User: What surface does this small binder cover? Its target is a protein kinase domain-containing protein from sordariomyceta, possibly just one domain of it.

Target: MGDVSADIWNVGVMIWDIFEGKHLFSGQDLKRGRYTTRAHLTELISVLGPPPLELIKRGERSAEWFDGNGKWLEPDENEPERLPLLPSSSPEAAEENLNGKDKELFLNFIKSMLQWEPEKRMTARELLNDPWLTRSQE

Starting binder: MDIREIYYEMIDVFKGYDKSEQKEIIIELLEEIEKLEEENGESSSNVYEKALDILKNLVEKMQ

The two are predicted to dock like this:
Amino acid sequence: MGDVSADIWNVGVMIWDIFEGKHLFSGQDLKRGRYTTRAHLTELISVLGPPPLELIKRGERSAEWFDGNGKWLEPDENEPERLPLLPSSSPEAAEENLNGKDKELFLNFIKSMLQWEPEKRMTARELLNDPWLTRSQE
Amino acid sequence: MDIREIYYEMIDVFKGYDKSEQKEIIIELLEEIEKLEEENGESSSNVYEKALDILKNLVEKMQ
């Protein structure tokens, strides 16, 4: 069963990768040498911040990565191979090609799609009216 | 060819376009997805693949 709202997130990642010429999120687990869901989550949290607690509580598999208070399950004596969180970053820090107003508009456009909560993501109809797309082209 | 390979090929194609052309492609992609939103998604695990197919076709038309 497909959901176009869930695909808006994927569209946002696609647009970033197209416009920037490089992947925003790779999911590459450097310790294991391959993609892992955990590595992907650490990248998401680094750039976007952690998901809200209420979303974590809704997820059936959230206990694989978060404790009951919504905190990341860090490596410990029982699970020393767990990846820790990455240093905090931001979309502003990840974007390296634009400056000024262009950067502000692009990042606001991207953030309207890359929301943890699906109901907060803009629809394609709303995105077509976004200032980044409607800005006068010279 | 799997979905990841299609995705990577498309990113390589986009490197050849300027930013104005990339914006045009993005606008057309969103117009096609707007059509999907109006239809409500049918039961399908392929929604991501449909989005990639739309993008692939749009890029091919611009070449």

Reply: It covers a largely hydrophobic, helical face of the target, including Val11, Met14, Ile15, Ile18, Phe19, Leu128 and Trp132, bordered by Asp17, His23 and Arg125. All three binder helices take part. The structures, and every verdict on whether binding rises, falls or holds, are computed rather than measured.

User: Each round mutates the working design, the best binder so far. What do Y8N, E42F and E49R do?

Reply: Together they are predicted to be beneficial, and all carry forward. In the first helix, Asn8 hydrogen-bonds to target His23, which Tyr8 only leaned against, and binder Ile11 gains contact with target Gly21. Loop residue Phe42 grazes the target, much as glutamate did, while position 49 stays clear. The hydrogen bond may help, but no mutation is isolated.

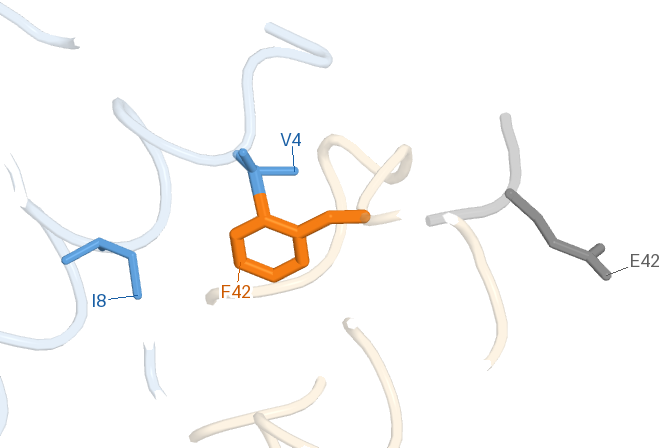
E42F near target Val4 and Ile8, with the old binder overlaid on the new pose; old side chains are gray, new ones orange and target residues blue. Here and below, any dashes link polar atoms that lie close in one sampled model; only those that persist from model to model count as bonds in the text.

User: How about I33L and V47I?

Reply: The pair is predicted to be neutral, so the working design stands. In the second helix, Leu33 keeps target Val11 but loses Ala124. In the third, Ile47 adds a backbone hydrogen bond to the existing contact with target Asp7. Loss and gain may cancel.

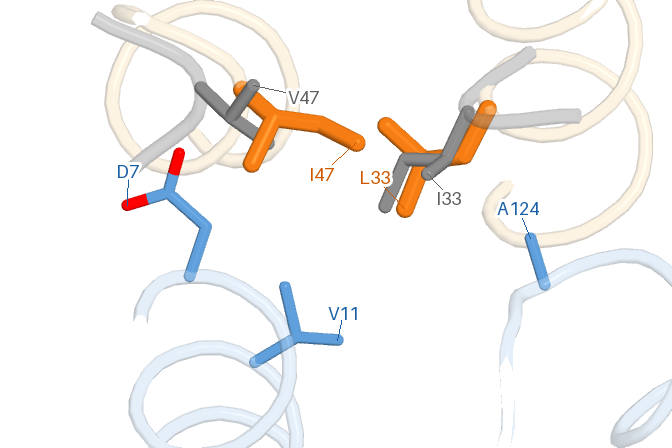
I33L and V47I with target Asp7, Val11 and Ala124.

User: And I27L, L29Y and S43N?

Reply: The calculation favors them, and they join the working design. Leu29 hardly reached target Ile15, whereas the larger Tyr29 rests against both Ile15 and Val11, and neighboring Leu30 gains Ile15 too. Leu27 preserves the contact with target Leu133, and loop position 43 gives up a faint touch. Fuller hydrophobic coverage plausibly explains the combined gain.

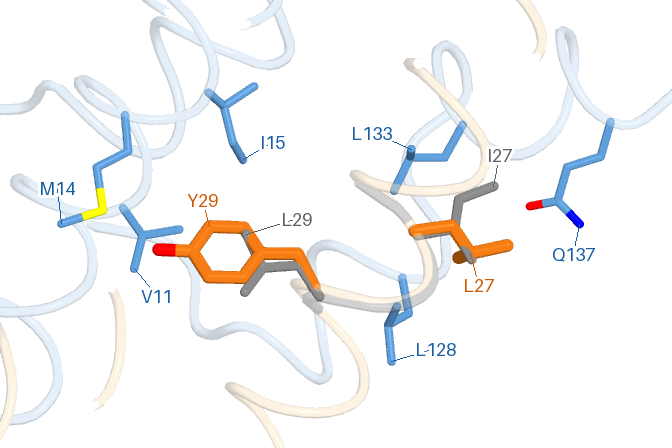
I27L and L29Y with target Val11, Met14, Ile15, Leu128 and Leu133.

User: What happens with E37I and R49K?

Reply: They are predicted to weaken binding and are dropped. Glu37, in the second helix, touches target Val4, Thr123 and Ala124 and hydrogen-bonds to the Ala124 backbone. Isoleucine's side chain cannot form that bond and retains only Val4. Position 49 makes no lasting contact either way, so suspicion falls on position 37.

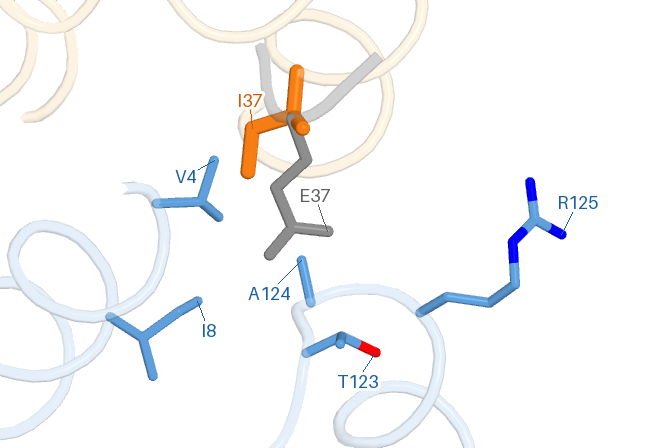
E37I with target Val4, Thr123, Ala124 and Arg125.

User: What of Y7K, A51V and L52W?

Reply: This set is inferior by the score. Tyr7 lies against target Met14, Asp17 and His23, hydrogen-bonding to Asp17; lysine keeps only His23, despite a charge that could suit aspartate. Val51 adds target Val11 and Trp52 sits more firmly on Met14, but binder Tyr29 and Ile33 lose Val11. Extra bulk may simply displace useful contacts.

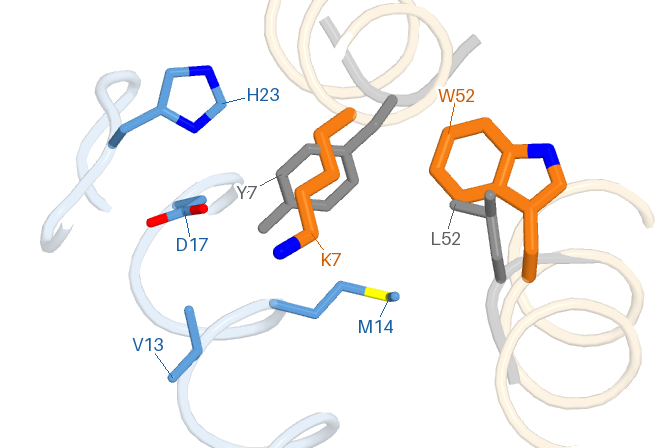
Y7K and L52W with target Met14, Asp17 and His23.

User: How do K19Q, F42L and Y48K fare?

Reply: They are predicted to destabilize the complex substantially. Gln19 still touches target Phe19 but lacks lysine's hydrogen bond to its backbone. Lys48 only skims target Asn10 and Met14, which the tyrosine ring covered, and Leu42 shifts from target Val4 to Asp7. Either the lost bond or the lost ring could be costly.

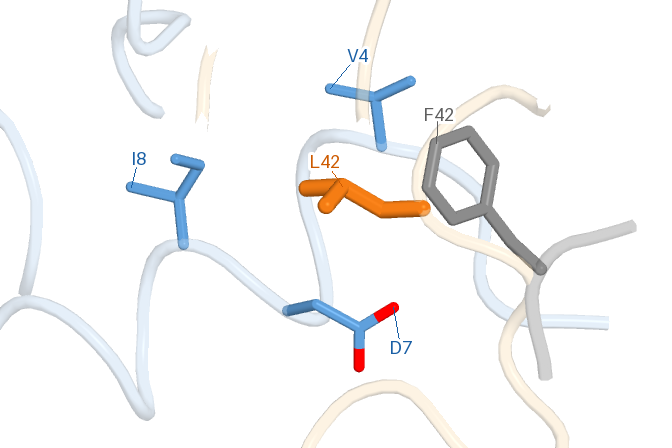
F42L with target Val4, Asp7 and Ile8, the old binder overlaid on the new pose.

User: What about D12E and N40G?

Reply: They are predicted to stabilize the complex and are kept. Neither position holds a steady contact before or after, so the interface offers no explanation. Glutamate generally suits a helix better than aspartate, and glycine can ease a loop's turn, so the benefit may lie within the binder's fold.

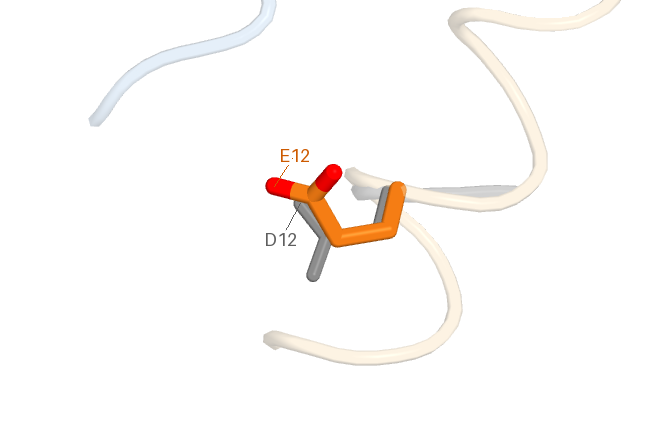
D12E, with no target residue close enough to draw.

User: Suppose the mutations are K19N, Y48M and L55V?

Reply: The calculation strongly disfavors them. Asn19 misses the hydrogen bond to target Phe19, Met48 keeps target Met14 but loses Asn10, and the shorter Val55 no longer reaches target Ile18. Binder Met10 gains contacts, but Tyr29 and Ile33 leave target Val11, suggesting that the helices settle differently.

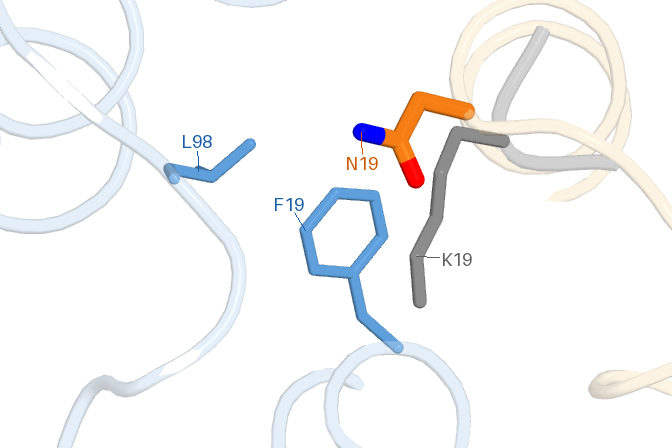
K19N with target Phe19 and Leu98.

User: And E31Q with S44D?

Reply: The score is essentially unchanged, and the working design stays. Gln31 rests on target Leu128 as glutamate did, suggesting that length matters more than charge here. Loop position 44 remains out of contact.

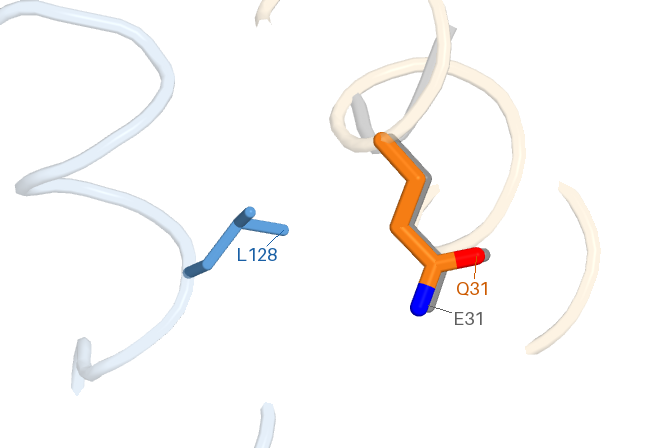
E31Q beside target Leu128.

User: What comes of E37K, E38I and F42Y?

Reply: They are predicted to be deleterious. Lys37 loses all of glutamate's steady contacts, and Ile38 gives up a salt bridge to target Arg125. Tyr42 gains only a fleeting touch of target Asp3. Replacing two acids near an arginine probably spoils the charge match.

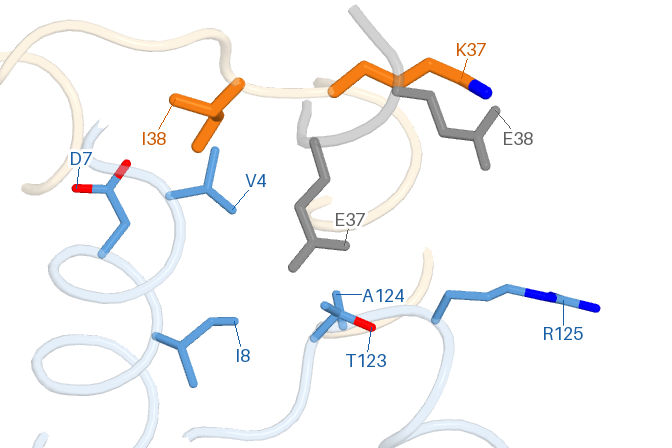
E37K and E38I with target Val4, Thr123, Ala124 and Arg125.

User: How about E31A and L52Q?

Reply: Binding is predicted to weaken. Ala31 scarcely reaches target Leu128, and polar Gln52 loses leucine's light contact with target Met14. This fits a need for length at position 31, though the change at 52 could equally be responsible.

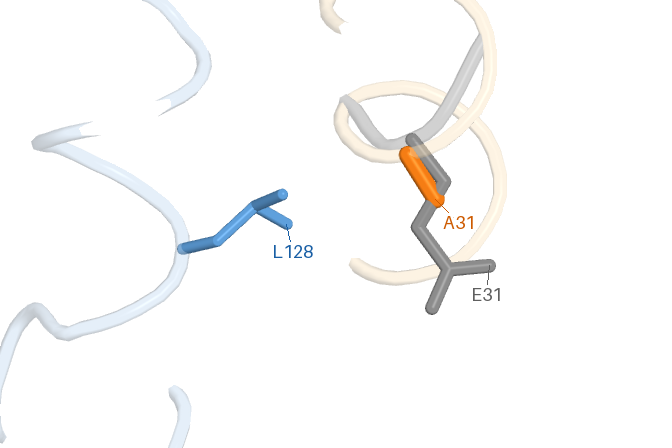
E31A beside target Leu128.

User: What do G41E and L52Y do?

Reply: The pair is disfavored by the calculation. Loop position 41 stays off the target, Tyr52 loses the faint Met14 contact, and binder Ile33 slips off target Val11. These small changes explain little; the binder's own fold may prefer glycine and leucine.

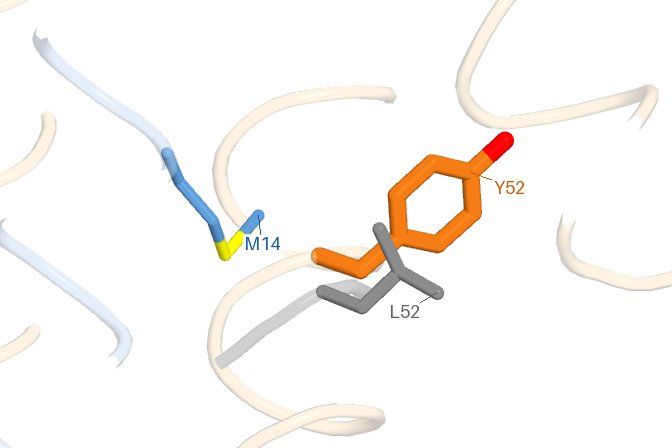
L52Y near target Met14.

User: And I26F with L30Y?

Reply: They are far inferior by the score. Ile26 normally nestles against target Ile15, Phe19 and Trp132, and Leu30 against Ile15, Phe109 and Leu127. The mutant's placement is too uncertain to describe its contacts. Two aromatic rings may overfill this hydrophobic center.

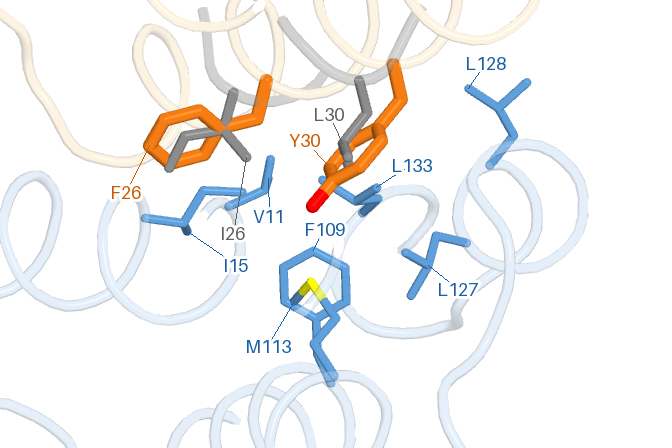
I26F and L30Y with target Ile15, Phe109, Leu127 and Leu133.

User: What about K23V, G41F and L55A?

Reply: A large weakening of binding is predicted. Val23 touches target Phe19 and Trp132 but cannot reproduce lysine's hydrogen bond to the Trp132 backbone. Ala55 loses target Ile18, as valine did, and Phe41 finds no partner. Binder Lys15 also loses its bond to target Gly21, so the damage appears spread out.

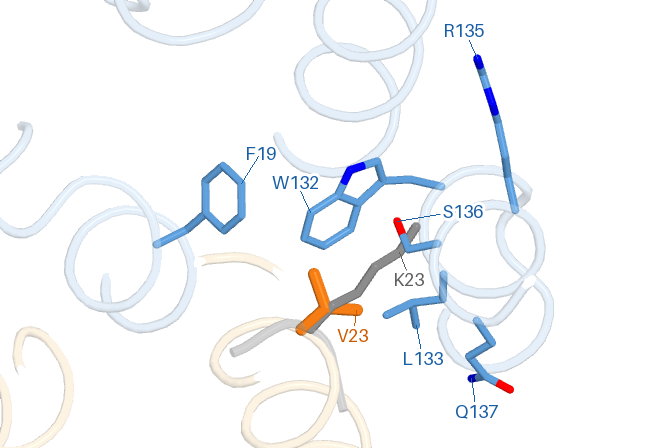
K23V with target Phe19, Trp132 and Leu133.

User: How do I11V and K19N fare?

Reply: They are predicted to destabilize the complex. The smaller Val11 of the binder keeps target Asp17 and Gly21 but loses His23. Asn19 again lacks the bond to the target's Phe19 backbone. Every replacement of Lys19 loses it, suggesting that lysine's long reach matters, although it is never changed alone.

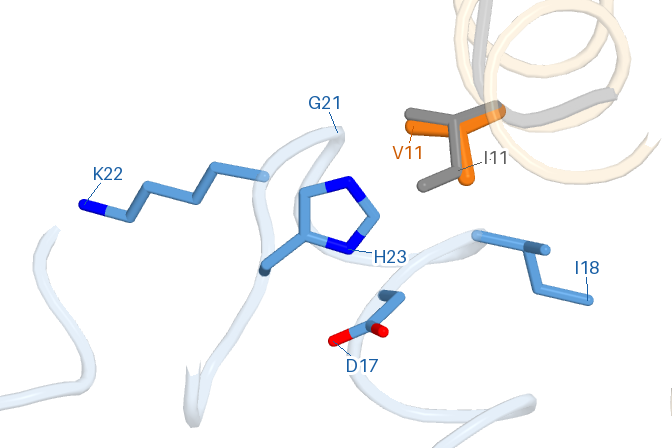
I11V with target Asp17, Gly21 and His23.

User: And Y7F, F14Y and E37Q?

Reply: These are predicted to be strongly deleterious. Lacking the hydroxyl, Phe7 loses target Asp17 and His23 and lies against Met14 and Ile18. Tyr14 keeps target Ile18 but brings a polar group to that greasy spot. Gln37 retains the bond to target Ala124, yet loses Thr123 and its own charge. The missing Asp17 bond is one plausible cause among several.

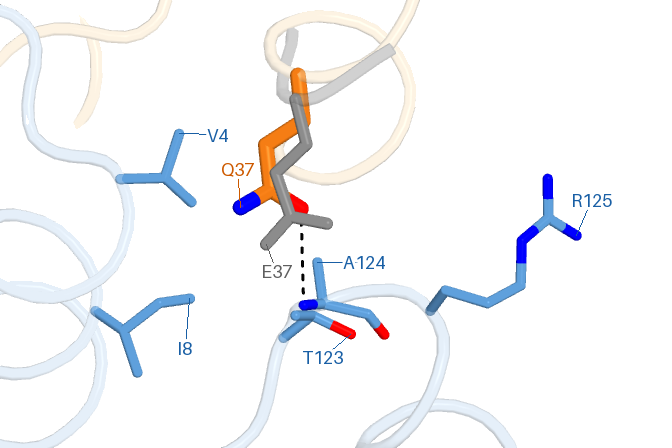
E37Q with target Val4, Thr123, Ala124 and Arg125.

User: Which design is best overall, and what does this target want?

Reply: The working design carrying Y8N, D12E, I27L, L29Y, N40G, E42F, S43N and E49R is far superior to the start by the score, and its interface is confidently predicted.

Final binder: MDIREIYNEMIEVFKGYDKSEQKEIILEYLEEIEKLEEEGGFNSSNVYRKALDILKNLVEKMQ

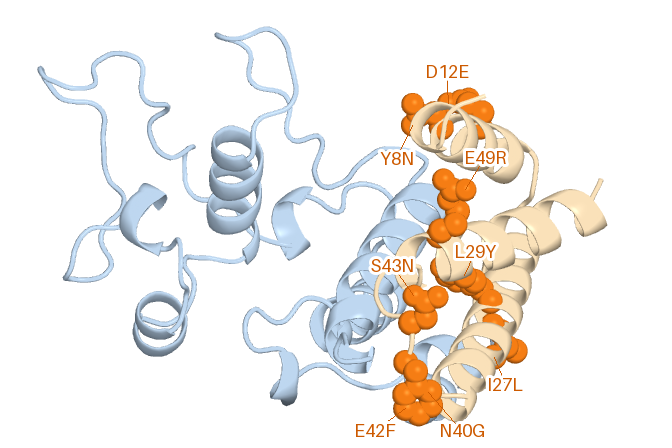
The final complex, with the target pale blue, the binder pale orange and side chains that differ from the start as orange spheres.

Reply: Because mutations come in groups, individual preferences are inferences. The predictions favor a hydrophobic center with aliphatic side chains at binder positions 26, 27, 30 and 33, tyrosine at 29 over target Val11 and Ile15, tyrosine at 48 over Met14, and leucine at 55 reaching Ile18.

Around that center, they favor well-placed polar groups. Binder Tyr7 and Asn8 bond to target Asp17 and His23, lysines at 15, 19 and 23 reach the target backbone, and glutamates at 34, 37 and 38 face Ala124 and Arg125. Position 31 accepts glutamate or glutamine.

The calculations argue against paired aromatic rings at 26 and 30, shorter side chains at 11 and 55, replacing Leu52, and giving up the rim's hydrogen bonds or acidic charges.